# Interface edits in a minibinder against a Bacillota amidase

## The starting interface

The starting design was an 84-residue helical minibinder directed at an N-acetylmuramoyl-L-alanine amidase from Bacillota, or possibly one domain of that enzyme.

Target: MSLANNSYIVEIKEAHIMWGEYHPSRHSHSRREIYGEGYIQIPSDVAYKFNIFNSNNPFGISARYYCTSYDSYYDGWLLAQGNQSNPIYAKQFAEEGNLKGIGDWYDYVGATAGDYVKVVFTPQNHIIIEHSIDRFSFHI

Starting design: SYEDLSAAAQFEVLEARMKEALEEDTVSAEELEEVLQQLMEVLRRHKEERDAGEEAMTEEEQQAMLLRFAAKYQEMKRRLAERQ

The predicted pose of the binder on its target:
């Protein structure tokens, strides 16, 4: 399915940058697991509108998206991921097989909570991402 | 004609096709591929309706539609696997 000329902007929250560091149910103590893990949120209305299915969808539709960043730092494959309670739609993009991939990009661009990410879907169903401190200053 | 139908009506046609294949036990690998492709076209049609400002299925209605499709699709796959 082609999602040409679709895009969204999402505010970065602390959890998105520090994904593995603040999950109290992962270990018996409050020990943080991994620094530098991160993901890009997919708001529920965006997942619905753009038909972004999670990697465990019952149809076997690919949830892999080739991704590059405007700043040219990131180049890799993202997986649209859901949680166990939603059998169809995705809630986030994270690098396939590498939970630190997006976190490394956040470090490179100096992203902090309160900043923004814009996600653009190309006609080839690839995505382009850009970070900005200002919701209105994206190049893409 | 089929192309003039709303996305909701196109899904009803697809659902009837899957129901018939299950009731008549005529599931094949080609049928599985065709119904999935047909679903993707229904979803494209629905997005076009929404983008054009036409009344569209709500998010809940689309999710319910997809869950019904998934149940039948998984049953069709199960039957095909049993023939091996």
């Amino acid at each position: 399915m082609s999602l040409a000329n679709n895009s969204y902007i999402v505010e970065i929250k602390e959890a998105h940058i520090m994904w593995g560091e603040y999950h109290p149910s992962r270990h018996s103590h409050s020990r943080r697991e991994i620094y530098g893990e991160g993901y890009i949120q997919i708001p529920s209305d965006v997942a619905y509108k753009f038909n972004i299915f999670n990697s465990n969808n019952p149809f076997g539709i690919s949830a892999r998206y080739y991704c590059t960043s405007y700043d040219s730092y990131y180049d890799g494959w993202l997986l649209a991921q859901g949680n166990q309670s939603n059998p169809i739609y995705a809630k986030q993009f994270a690098e396939e097989g590498n939970l630190k991939g997006i976190g490394d990009w956040y470090d490179y661009v100096g992203a902090t909570a309160g900043d923004y990410v814009k996600v653009v879907f190309t006609p080839q169903n690839h995505i382009i991402i850009e970070h900005s401190i200002d919701r209105f200053s994206f190049h893409i | 004609s089929y192309e003039d139908l709303s996305a909701a009506a196109q899904f009803e046609v697809l659902e009837a096709r899957m129901k018939e294949a299950l009731e008549e036990d005529t599931v094949s690998a080609e049928e599985l591929e065709e119904v999935l492709q047909q679903l993707m076209e229904v979803l494209r049609r629905h997005k076009e309706e929404r983008d054009a400002g036409e009344e569209a299925m709500t998010e809940e209605e689309q999710q319910a539609m997809l869950l019904r499709f998934a149940a039948k699709y998984q049953e069709m796959k199960r039957r095909l696997a049993e023939r091996q």

Binder helices 2 and 3 lay across a site formed largely by loops. Binder L66, F69, A70 and Y73 gathered around target F59, while binder R50, M57, E59 and Q62 met target Y48. All structures and binding effects described here were computed and have not been tested experimentally. Each variant was compared with the parent sequence, meaning the best design up to that point, and edits always refer to the binder.

## The connecting loop and the central contacts

The edit M57→L fell in the loop between helices 2 and 3, where the methionine's backbone hydrogen-bonded to target Y48. It was predicted to improve binding greatly and was carried forward. Leucine kept the same bond, so the contacts did not explain the gain; a less flexible side chain may have steadied the loop.

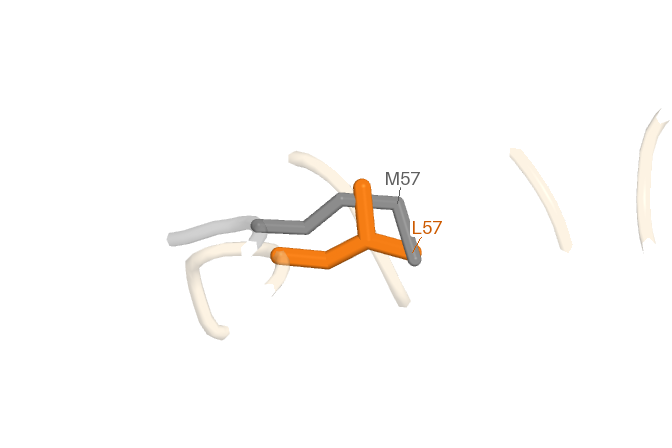
M57→L, with no target residue near enough to draw; close-ups show old side chains in gray, new ones in orange and target residues in blue. The close-ups each come from a single predicted structure, whose polar contacts are dashed; the description keeps to bonds found in a majority of the models.

In L43→Q + F69→M, the helix 2 leucine had rested against target N51 and F53, and the helix 3 phenylalanine against target F59. The pair was expected to hurt binding badly. Q43 made a backbone hydrogen bond to target N51 but left F53, M69 still reached F59, and binder Q62 lost its bond to target Y89. Poorer coverage of the aromatic rings was a plausible cause, though neither edit could be blamed individually.

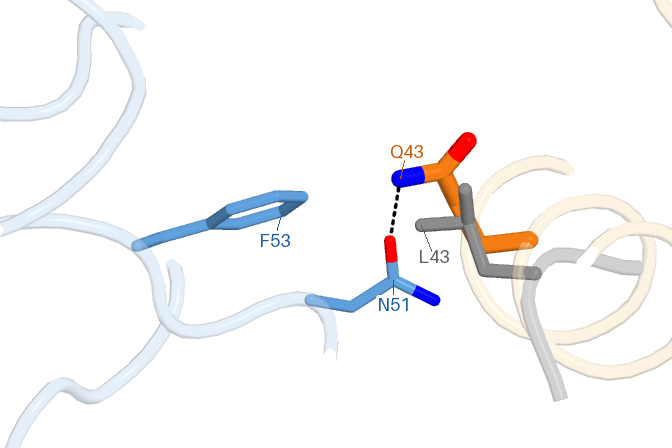
L43→Q beside target N51 and F53.

M40→Q + Y73→F altered a helix 2 residue touching target F53 and I61 and a helix 3 residue touching target F59. This variant was predicted to be beneficial and became the parent sequence. Q40 retained only I61, and F73 stayed on F59. Binder L67 gained contact with target P87, while binder Q74 lost its hydrogen bond to the backbone of target P58. This comparison alone could not divide the credit.

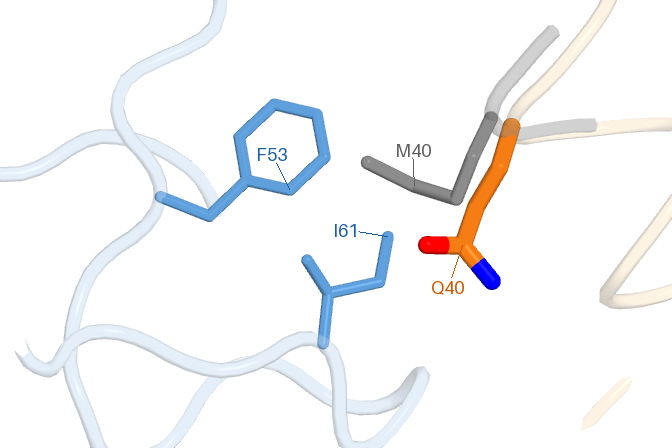
M40→Q beside target F53 and I61.

L66→A + K77→L changed two helix 3 residues: a leucine nestled among target F53, F59 and I88, and a lysine that grazed target P58. The combination was predicted to be highly deleterious, and the binder could no longer be placed reliably. Alanine probably left a hollow in the hydrophobic center, although a contribution from L77 could not be excluded.

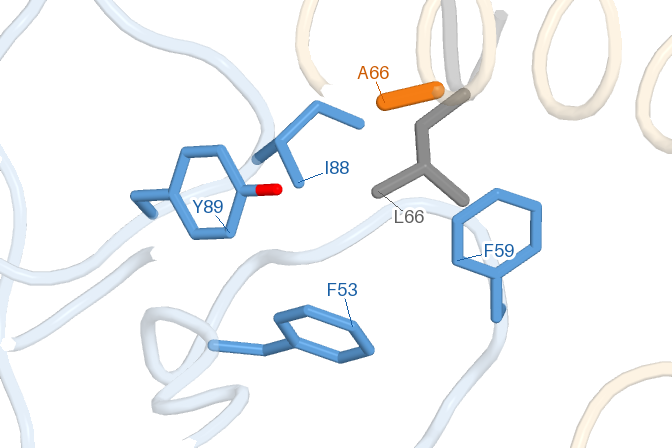
L66→A with target F53, F59, I88 and Y89, the variant overlaid on the earlier design's pose.

F73→Y returned a hydroxyl group to the ring lying against target F59. It was predicted to impair binding. Tyrosine kept that contact and the bond from binder Q74 to target P58 reappeared, but binder L67 parted from target P87. The fully nonpolar ring seemed to seat helix 3 better, suggesting that Y73→F had contributed to the earlier gain.

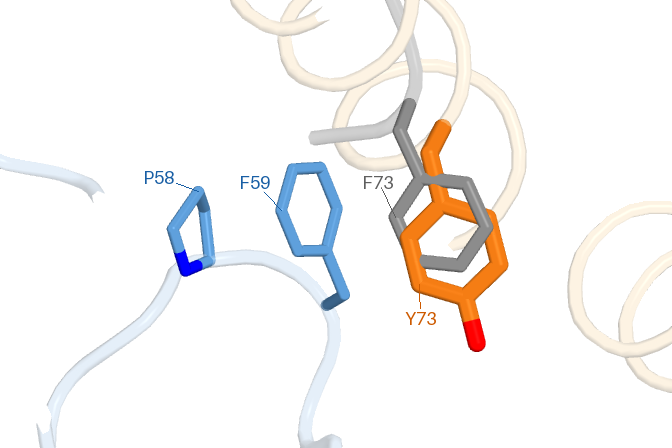
F73→Y beside target P58 and F59.

In K47→Q + F73→Y, the same edit beside target F59 was joined by one in helix 2, where lysine hydrogen-bonded to target N6 and lay against F50. A large loss of binding was predicted. Q47 only brushed target K49, F50 and N51; binder L43 lost its backbone bond to target N51, and binder L67 again left target P87. The penalty exceeded that of F73→Y alone, implying a role for the lysine.

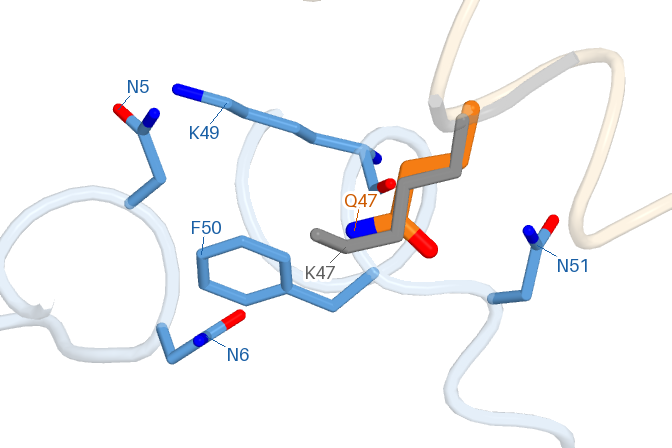
K47→Q among target N5, N6, K49, F50 and N51.

## The margins of the site and the hydrophobic patch

Q63→E placed a negative charge on helix 3 where glutamine had touched target Y89. The edit was predicted to be neutral, and the parent sequence was retained. Glutamate preserved that contact and added a hydrogen bond to target N86, which may have gained little over bonding with water.

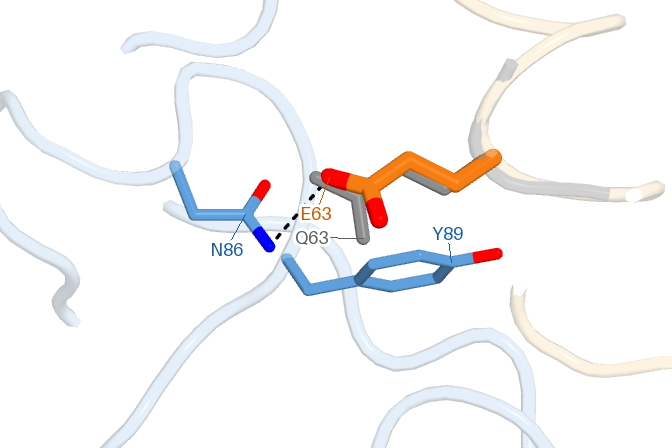
Q63→E beside target N86 and Y89.

Farther along helix 3, K77→F replaced the lysine at the fringe of target P58. It was expected to hurt binding. The ring made only glancing contact with P58, and binder L67 lost target P87. Phenylalanine apparently added hydrophobic surface where the target offered little to bury it.

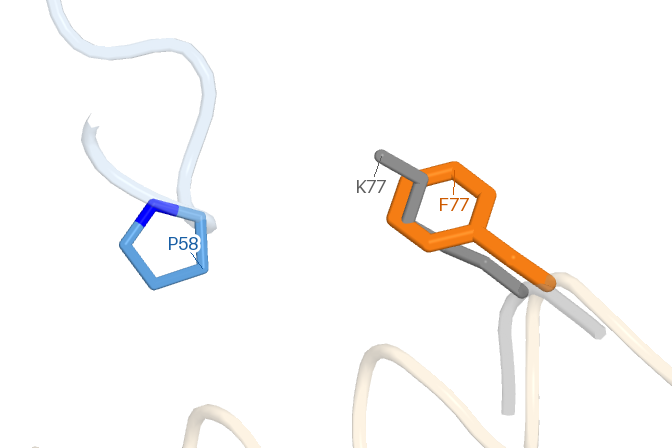
K77→F near target P58.

F69→R + F73→L removed both helix 3 rings that leaned on target F59. The variant was predicted to impair binding severely. No dependable bound arrangement emerged. A charged side chain and a smaller aliphatic one were probably poor partners for F59, but their separate effects were unresolved.

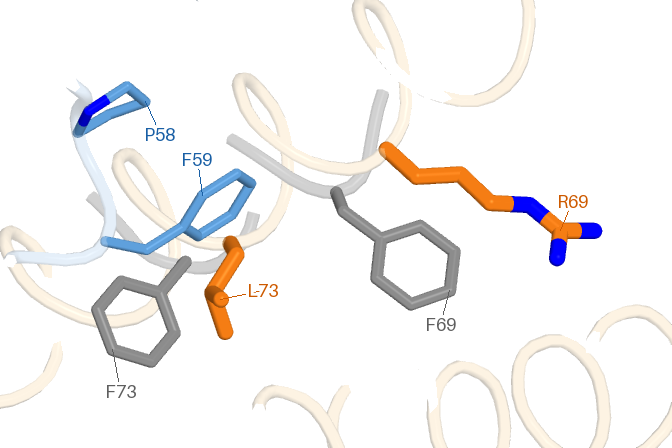
F69→R + F73→L with target P58 and F59, the variant overlaid on the earlier design's pose.

L32→I affected a helix 2 residue with no persistent contact with the target. It was predicted to be harmless but offered no advantage and was not kept. Isoleucine likewise stayed clear of the target, as suited a conservative exchange outside the interface.

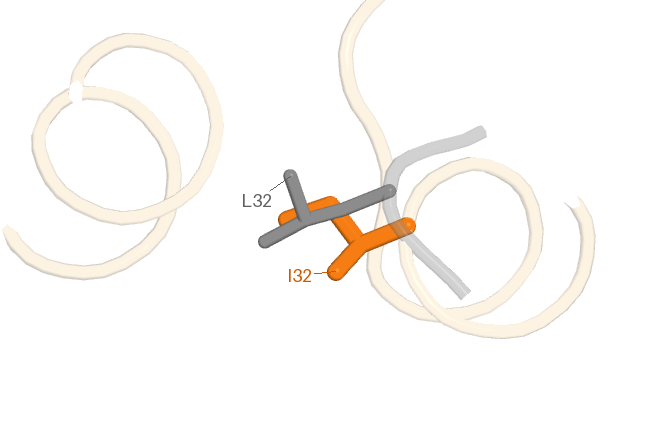
L32→I, with no target residue near enough to draw.

L66→V shortened the leucine that spanned target F53, F59 and I88. Binding was predicted to suffer. Valine held F59 and I88 but no longer reached F53. Binder L39, L43 and R50 lost interactions with target F59, N51 and Y48, respectively. Binder Q62 gained a bond to the backbone of target Y48, while binder E59 came up against the similarly charged target D45. The shorter side chain seemed to underfill the center and shift the surrounding interface.

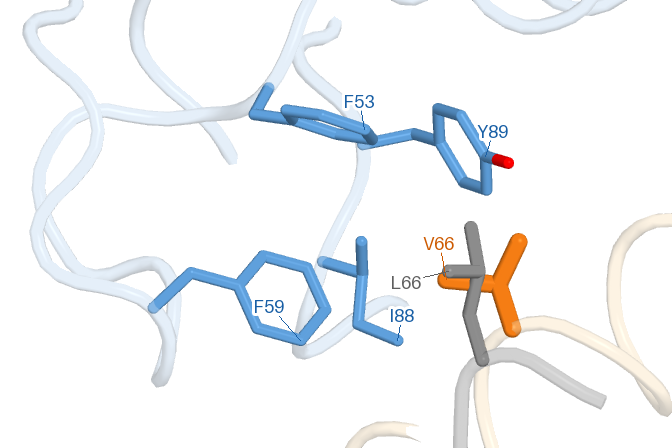
L66→V among target F53, F59, I88 and Y89.

## Contacts around target Y48, N51 and F59

K47→E reversed the charge of the residue that bonded to target N6 and lay along F50. This was predicted to be very harmful. Glutamate hydrogen-bonded to target N51 instead, while binder L43 lost its backbone bond to that residue and binder D51 left target N5. The shorter, acidic side chain probably could not match lysine's combination of a long nonpolar stem and a hydrogen-bond donor at the tip.

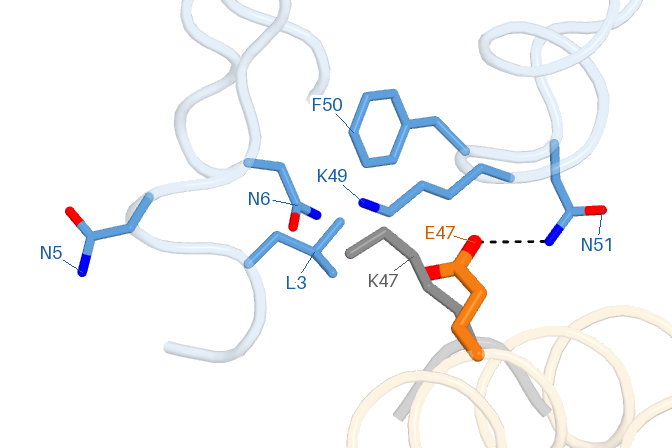
K47→E among target L3, N5, N6, K49, F50 and N51.

Q63→E + F73→Y combined edits at the residues touching target Y89 and F59, respectively. Together they were expected to hurt binding substantially. E63 now hydrogen-bonded to target Y48, and binder Q74 regained its bond to target P58, but the links from binder L43 to the target's N51 (the backbone bond) and from binder L67 to target P87 disappeared. The loss exceeded that of F73→Y alone, so tolerance of E63 apparently depended on its context.

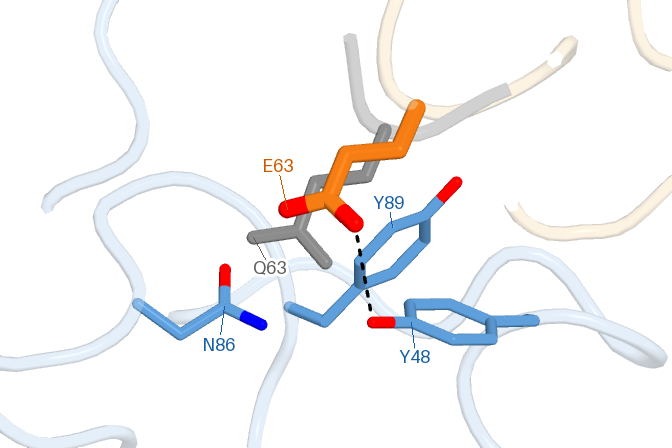
Q63→E with target Y48, N86 and Y89.

L43→H replaced the leucine that contacted target N51 and F53 and bonded to N51 through its backbone. The edit was predicted to be strongly deleterious, leaving the binder's position uncertain. A rigid, polar ring probably fitted poorly beside F53. Together with the Q43 variant, this suggested a preference for a nonpolar side chain.

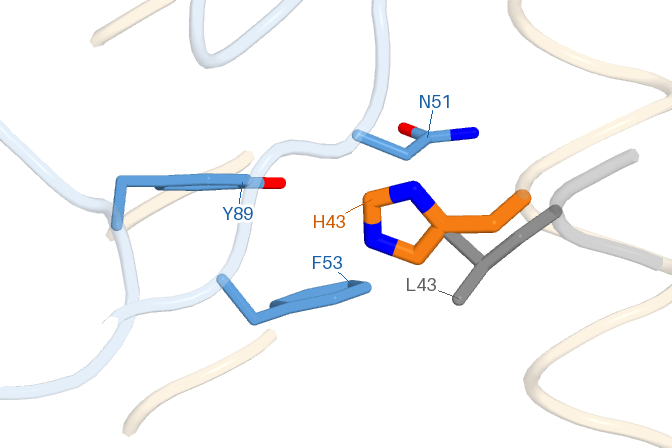
L43→H with target N51, F53 and Y89.

H46→Y + F69→I changed a helix 2 histidine that skimmed target Y48 and the phenylalanine resting on target F59. The variant was predicted to be harmful. Y46 both lay against and hydrogen-bonded to Y48, but I69 scarcely reached F59 and binder L66 lost target F53. Looser central packing may have outweighed the new contact, though the edits were not separated.

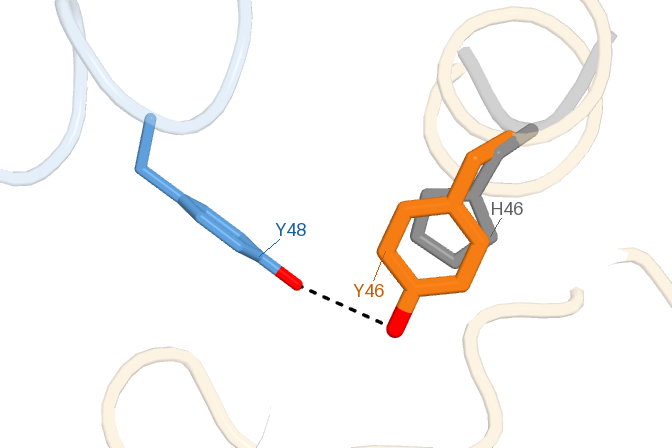
H46→Y beside target Y48.

F69→P put proline within helix 3, in place of that same partner of target F59. It was predicted to impair binding sharply. The model yielded no trustworthy complex. Proline both removed the aromatic ring and lacked the backbone hydrogen needed for a regular helix, and either could have been responsible.

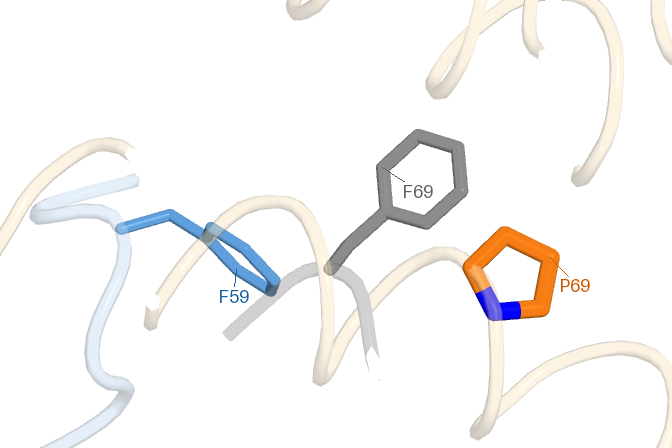
F69→P with target F59, the variant overlaid on the earlier design's pose.

## The polar rim

E59→Q removed the charge from a helix 3 residue touching target S44 and Y48. The edit was expected to help binding and was adopted into the parent sequence. Glutamine kept Y48 but not S44, and binder L67 lost target P87, indicating that this contact was dispensable. Relief of repulsion from nearby target D45 was a plausible reason for the gain.

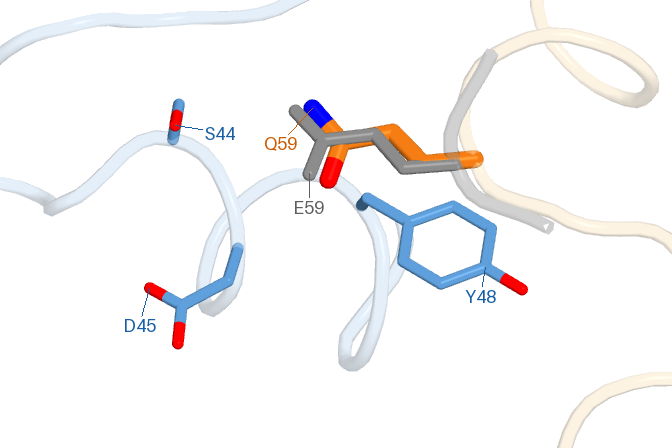
E59→Q beside target S44, D45 and Y48.

K47→Q was then made alone, replacing a lysine that in this parent sequence bonded to the backbone of target N5 and lay against F50. It was predicted to be deleterious. Glutamine retained F50 and hydrogen-bonded to target N6. Because the contacts were similar, lysine's reach or positive charge may have mattered, consistent with the larger penalty for glutamate.

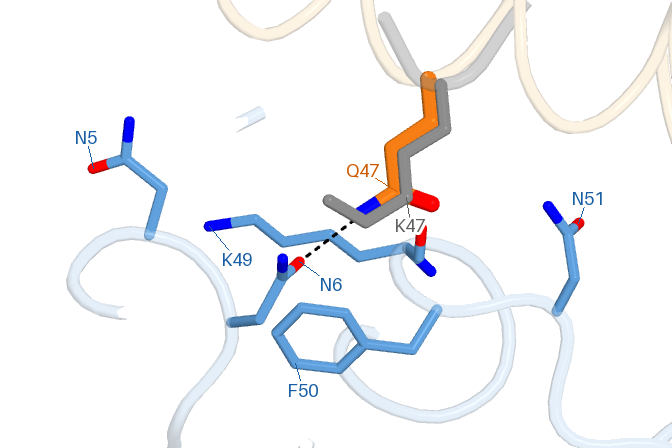
K47→Q among target N5, N6, K49, F50 and N51.

## What the target favored

The best design carried M40→Q + M57→L + E59→Q + Y73→F. It was predicted to bind far better than the starting design, and its interface was modeled with confidence.

Final design: SYEDLSAAAQFEVLEARMKEALEEDTVSAEELEEVLQQLQEVLRRHKEERDAGEEALTQEEQQAMLLRFAAKFQEMKRRLAERQ

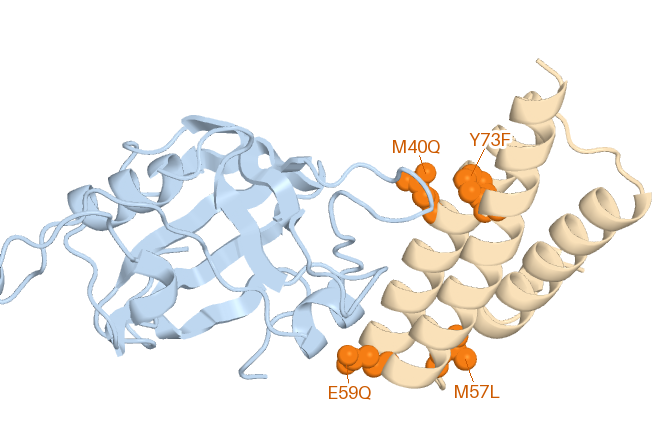
The final complex, with the target in pale blue, the binder in pale orange and side chains that differ from the start as orange spheres.

The predictions favored a well-filled hydrophobic center over target F53, F59 and I88. Binder positions 43 and 66 were best served by leucine, and position 73 by phenylalanine rather than tyrosine. Every variant that replaced F69 fared worse, although only proline was examined alone.

Around this center, the predictions favored binder K47 beside target N5, N6 and F50, leucine at loop position 57, and uncharged glutamine at position 59 near target D45 and Y48. Binder R50 and Q62 supplied hydrogen bonds to target K49, N51 and Y89 but were never varied, and the individual value of Q40 remained unknown.

The predictions argued against polar side chains at binder position 43, smaller ones at 66, proline at 69, acids at 47 or 59, and a poorly buried aromatic ring at 77. Additional hydrogen bonds did not by themselves improve predicted binding, and preserving the central packing appeared to matter more.